Side-chain changes in a minibinder against a Deinococcus excisionase family protein

We began with a 67-residue minibinder whose two helices lay against an excisionase family DNA binding protein from Deinococcus.

Target: MEDQVFNAPVFARMIAREVAQMLEQSIGDDVLTLKEAAKFMGFHPVTVAKWAADGTLPGRKIGDSWRFRRSALLDYVTSKKTATAM

Starting binder: SNEERKITEEDLREVREIYREVRKMLKRLLKELKEKGDKEDKIRKLKKAIRKIDRLFEEIVEAYKAQ

Predicted starting complex, target first:
């Protein structure tokens, strides 16, 4: 339990597991529309649509509408790393 | 090397950013559930998840300070 080495990758994995468990057991793995995904992530829908279209964000286009799994959006955020030139 | 790895300032910065982003997303979901009058059980479990990630982050900060 307290034996784990804490660093960014370990923390990301621990967070992903906790959130995935909560989604699976409690609120379900909802399928979100573009508007709902944008609201959940805190970005404008145009930005989310652009990211989905270029493959940056995991989404599926069904007809003219985008669909996103909440779990996939969370996995993306927890695996995302900020690169900074120093 | 084989020595116990220390938490760097970069590690802490990355961890804090991940923590803040995930926490914000969960708080938005919590607000949505409360506004819709959703099931109290879902709200309780989401609050518990938020507290768990708060604790995980606090543990890393404390480990950073203690090294």
């Amino acid at each position: 339990m307290e034996d784990q080495v804490f660093n960014a990758p370990v923390f990301a994995r621990m967070i992903a597991r906790e959130v995935a468990q909560m989604l699976e057991q409690s609120i379900g793995d909802d399928v979100l529309t573009l508007k709902e995904a944008a609201k959940f992530m805190g970005f404008h829908p145009v930005t989310v649509a652009k990211w989905a279209a270029d493959g940056t964000l995991p989404g599926r286009k069904i007809g003219d509408s985008w669909r996103f799994r909440r779990s996939a959006l969370l996995d993306y955020v927890t695996s995302k790393k900020t690169a900074t030139a120093m | 090397s084989n020595e116990e790895r220390k938490i760097t300032e970069e590690d802490l910065r990355e961890v804090r950013e991940i923590y803040r982003e995930v926490r914000k997303m969960l708080k938005r979901l919590l607000k949505e559930l409360k506004e819709k009058g959703d099931k109290e059980d879902k709200i309780r479990k989401l609050k518990k998840a938020i507290r768990k990630i708060d604790r995980l982050f606090e543990e890393i900060v404390e480990a950073y300070k203690a090294q």

Binder helix 1 ran from target F6, A8 and F11 to a hydrophobic patch around target F40, L74 and V77. Helix 2 followed the target helix from F11 to I27. All structures and binding effects here were computed, and none was measured. Each candidate was made from, and compared with, the best design so far, which we call the template.

1. The first mutation, L56R, replaced a helix 2 leucine that rested on target M14 and I15. With it installed, the candidate was predicted to be an equivalent binder. The arginine kept M14, left I15 and formed a salt bridge with target E18, perhaps trading a greasy contact for a charged one of similar value. The template stayed.

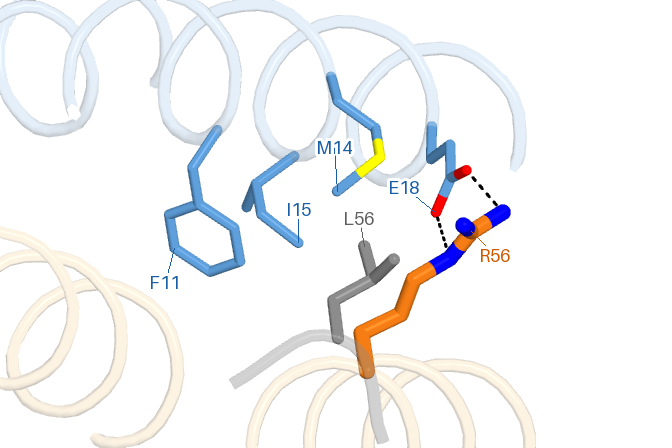
L56R near target F11, M14, I15 and E18, with the old side chain gray, the new one orange and target residues blue. Dashes in these pictures mark polar contacts in a single prediction; the description keeps to bonds found in a majority of the models.

2. In E14T/E59A, the first glutamate lay against target A8, while the second had no consistent partner. The pair had no appreciable effect on predicted binding and was set aside. Threonine still touched A8 and alanine made no steady contact, so neither charge seemed important in this pose.

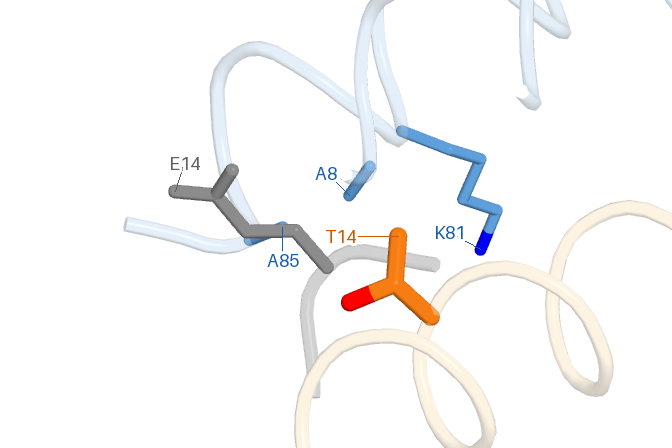
E14T beside target A8, K81 and A85.

3. I18V/E59Q shortened a helix 1 isoleucine that touched target F11 and again changed the unengaged glutamate. The predicted consequence was preserved binding. Valine met target T78 and K81 instead, and glutamine found no partner. Binder L26 gained target L23 while Y19, L29 and I53 lost contacts, apparently an even exchange. We kept the template.

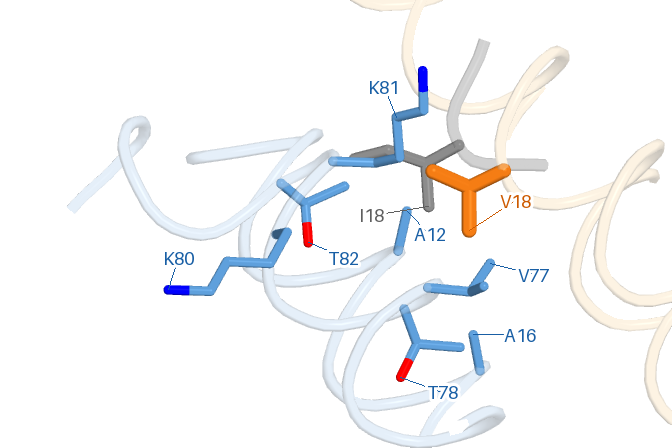
I18V with target T78, K81 and their neighbours.

4. D11E/Y19M altered an aspartate beside target N7 and a tyrosine against target F11. Introducing them left the predicted affinity about unchanged. The binder shifted, bringing glutamate to target A8 and methionine to target I15. The interface seemed able to settle another way without the aromatic ring, but neither mutation was retained.

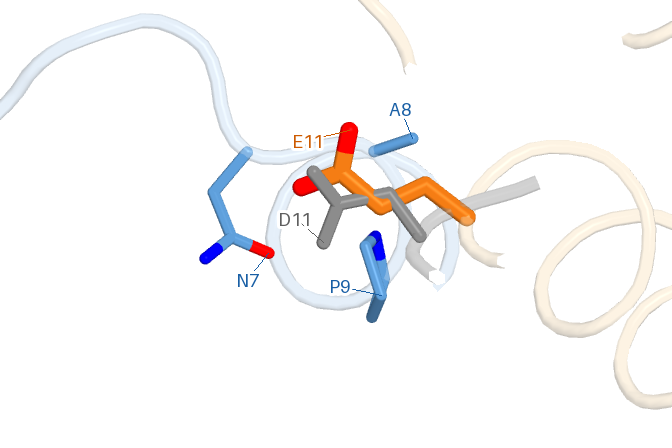
D11E beside target N7, A8 and P9.

5. I7K/E21K put lysines in place of an isoleucine on target F6 and a glutamate that only grazed target V77. The candidate proved a superior binder in the prediction and became the template. K7 made no steady contact, but K21 lay against V77, and binder M25 and L26 reached target L73 and L74. Lysine's long hydrocarbon stem may suit that patch better than glutamate does, although the two mutations were not tested apart.

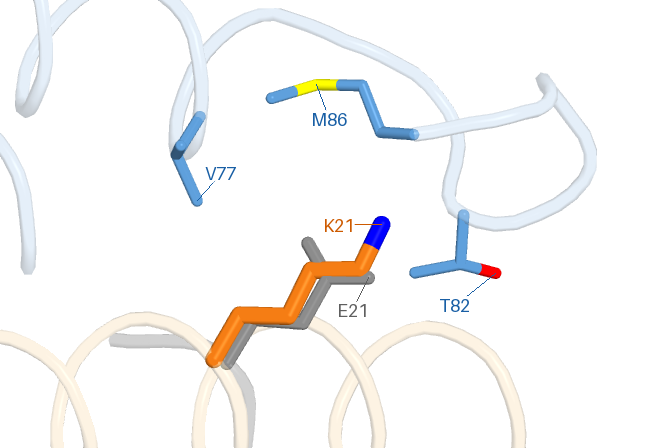
E21K near target V77, T82 and M86.

6. I18L/I53Q changed isoleucines that touched target F11 and I15, respectively. Together they made little difference to modelled binding. The pose moved, with leucine meeting target A12, R13 and V77, glutamine meeting target V19, and early helix 1 picking up target P9. Losses at target A8, F11 and L73 may have offset those gains, and the template stood.

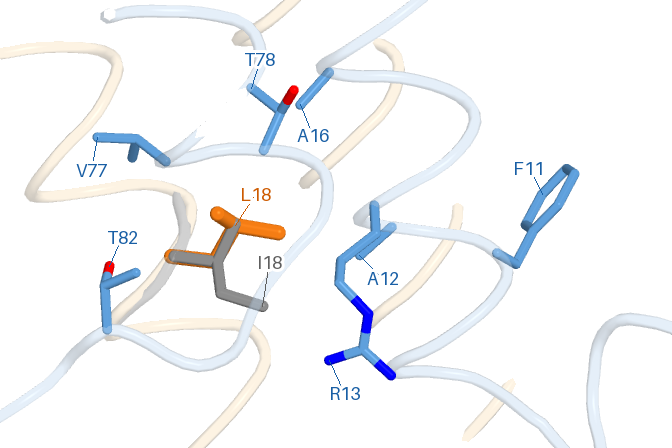
I18L among target F11, A12, R13 and V77.

7. R28N replaced a helix 1 arginine that hydrogen-bonded to the backbone of target F40 and leaned on F40 and G42. The predicted consequence was greatly strengthened binding, and this became the template. Asparagine kept both the hydrogen bond and the packing at F40, while binder D11 gained a hydrogen bond to the backbone of target A8. A compact, neutral amide plausibly served the F40 site with less bulk and flexibility, letting the helix seat better.

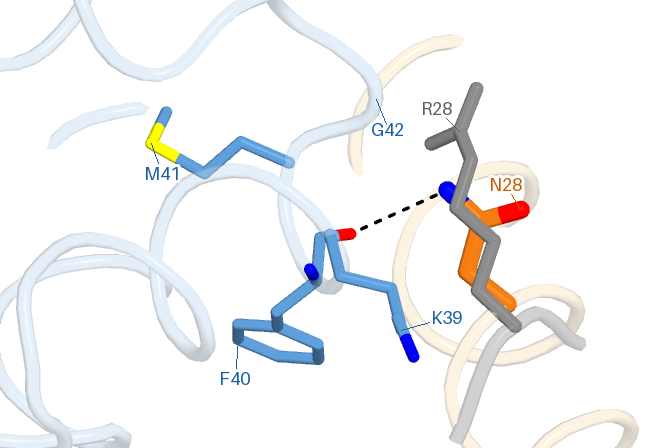
R28N beside target K39, F40, M41 and G42.

8. In V15I/Y64V, the valine sat on target A8 and F11, and the tyrosine merely brushed target F6. Introducing the pair increased the predicted affinity, so both were carried forward. The binder shifted, and its new I15 lay across target A8, P9 and A12, while V64 only skimmed A8. Binder D11 left target N7 and A8 to join binder E14 on P9. Isoleucine's extra carbon may have fitted this shallow surface, though removing the tyrosine could also have helped.

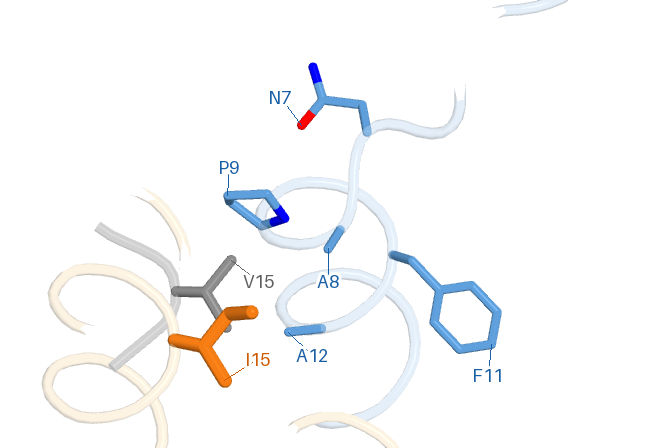
V15I among target A8, P9, F11 and A12.

9. L56V shortened the leucine, which by now touched target I15 without M14. With it installed, the candidate was expected to be an inferior binder, and we left it behind. Valine still reached target I15, but binder I60 lost that residue and binder A49 lost target L23. Since arginine had been tolerated earlier, this position may need reach, or a better helix former than beta-branched valine.

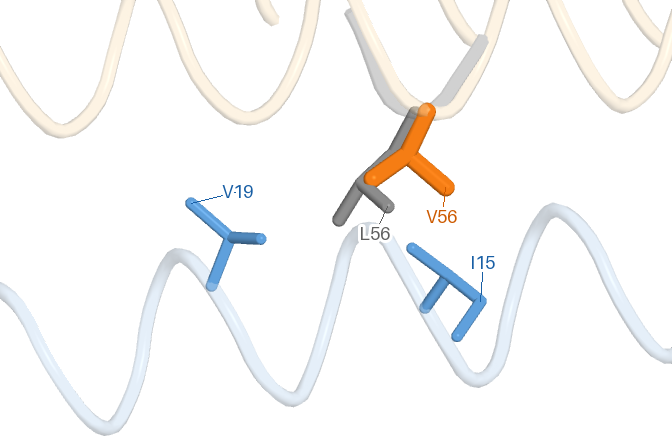
L56V facing target I15 and V19.

10. D11L/K21N changed the aspartate on target P9 and a now well-connected lysine. K21 touched target V77 and M86 and hydrogen-bonded to target T82 and the backbone of A83. The pair severely impaired predicted binding and was dropped. Asparagine scarcely reached V77, leucine landed on target F6 and N7, and helix 1 slid off P9. Losing the lysine's network was a likely cost, but the leucine's share could not be separated.

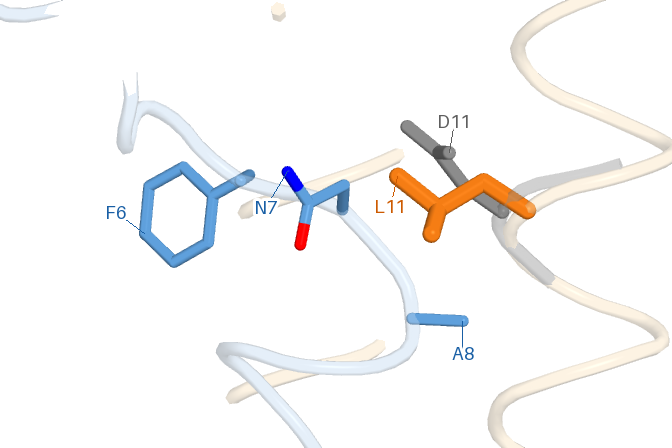
D11L near target F6, N7 and A8, with the old binder laid onto the new pose.

11. I18W put a large ring where isoleucine now rested on target R13. The computed consequence was greatly weakened binding, and the template remained. Tryptophan met target A12, the pose moved, and binder D11, E14 and I15 all lost target P9. Valine and leucine had been accepted in earlier templates, which suggested that this ring was too bulky.

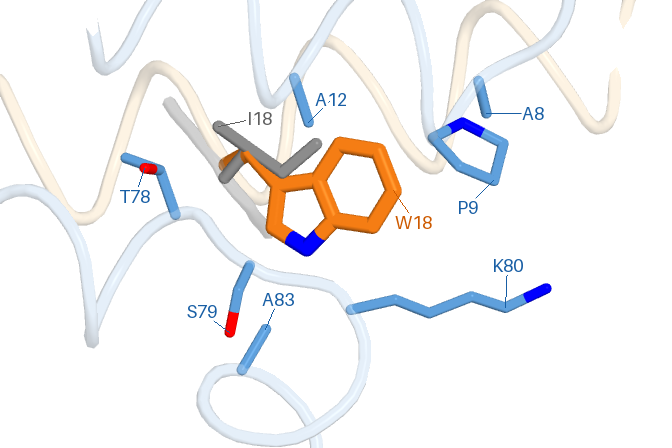
I18W near target A8, P9 and A12.

12. K24W replaced a helix 1 lysine that hydrogen-bonded to the backbone of target M41. Introducing it decreased the predicted affinity, so it was not kept. The ring lay on target M41 and G42, but the hydrogen bond vanished and early helix 1 slipped from target P9 toward N7 and A8. An exposed backbone carbonyl probably preferred a flexible donor to a hydrophobic cover.

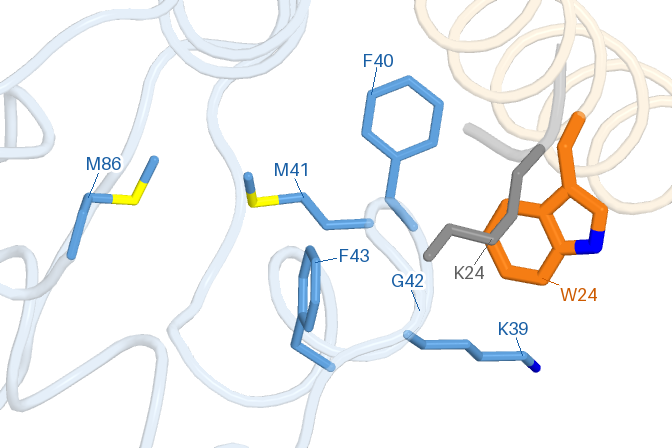
K24W beside target F40, M41 and G42.

13. N28Q/K52L lengthened the asparagine, which touched target F40 and hydrogen-bonded to the K39 and F40 backbone, and replaced a lysine lying across target V19 and M22. The result was modelled as a comparable binder. Glutamine touched K39 without those hydrogen bonds, and leucine kept only V19. The contacts did not explain why these losses cost so little. The template was unchanged.

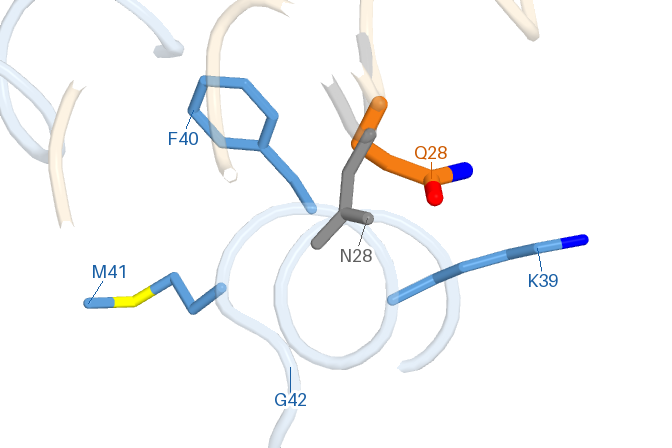
N28Q beside target K39 and F40.

14. A49I/F57M changed two helix 2 residues, an alanine against target L23 and a phenylalanine over target A12 and A16. The pair impaired predicted binding and was discarded. Isoleucine added target M22, but methionine made no steady contact, and the binder moved off target P9. Either crowding at position 49 or the missing ring at 57 could have unseated it.

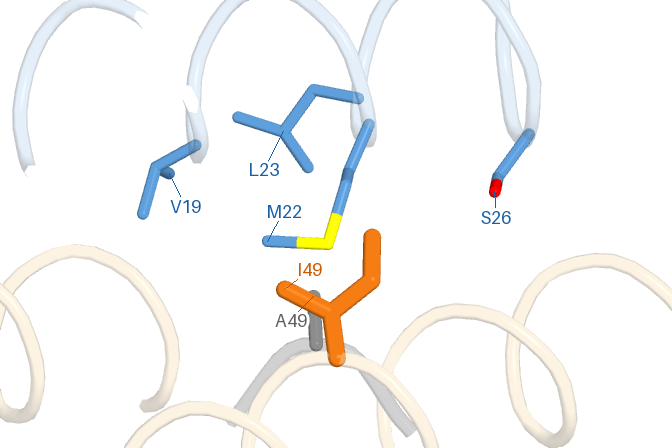
A49I facing target V19, M22, L23 and S26.

15. K24I/M25L replaced the lysine bonded to the target M41 backbone and a methionine nestled among target F40, M41, L73, L74 and V77. The predicted consequence was much weaker binding, so the template stayed. Isoleucine had no steady partner, leucine missed L73, and the shifted binder lost its hold on target P9, despite a new salt bridge from binder E32 to target R70. The lost hydrogen bond echoed K24W, though branched leucine may also have fitted less well than methionine.

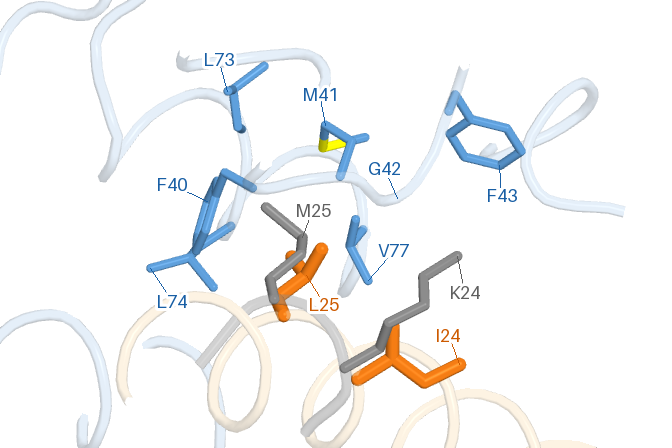
M25L and K24I with target F40, M41, L73, L74 and V77.

16. K52W/F57V exchanged the lysine on target V19 and M22 and the phenylalanine on target A12 and A16. Introducing them sharply decreased the predicted affinity, and neither was kept. Tryptophan lay on target E18 and M22, valine met target F11, and helix 1 again left target P9. Adding bulk at one site and removing it at another may have tilted helix 2.

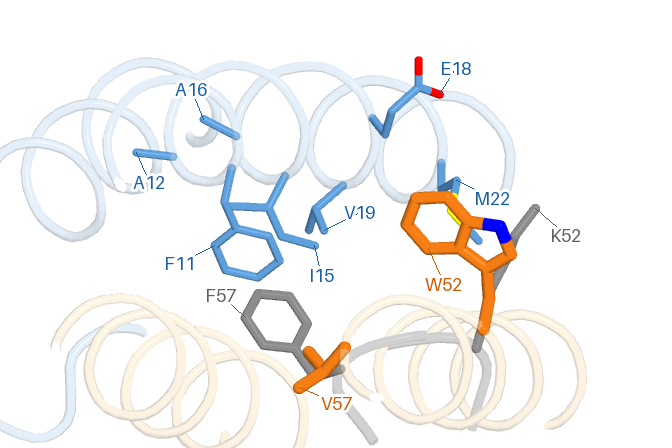
K52W and F57V along target F11, A12, A16, E18, V19 and M22.

The best design was therefore candidate 8, carrying I7K/V15I/E21K/R28N/Y64V. It had a confidently modelled interface and was predicted to bind far better than the starting binder.

Final binder: SNEERKKTEEDLREIREIYRKVRKMLKNLLKELKEKGDKEDKIRKLKKAIRKIDRLFEEIVEAVKAQ

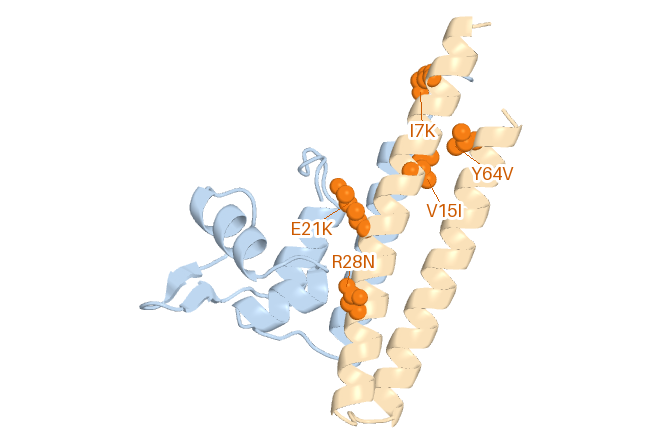
The final complex, with the target pale blue, the binder pale orange and side chains that differ from the start as orange spheres.

So what did this target want? On helix 1, the predictions favored isoleucine at 15 over target A8, P9 and A12, with a modest aliphatic residue at 18. They favored lysine at 21 reaching target V77 and T82, and methionine at 25 in the patch around target F40 and L74. For the target backbone from K39 to M41, they favored lysine at 24 and a neutral amide at 28, where asparagine brought a large predicted gain.

On helix 2, they favored keeping leucine at 56 against target I15 and, on evidence from paired mutations only, alanine at 49 against target L23 and phenylalanine at 57 over target A12 and A16. They argued against tryptophan at 18, hydrophobic replacements at 24 and valine at 56. Most candidates with weaker predicted binding had also slid off target P9, so an added contact looked like a poor bargain when it came with that shift.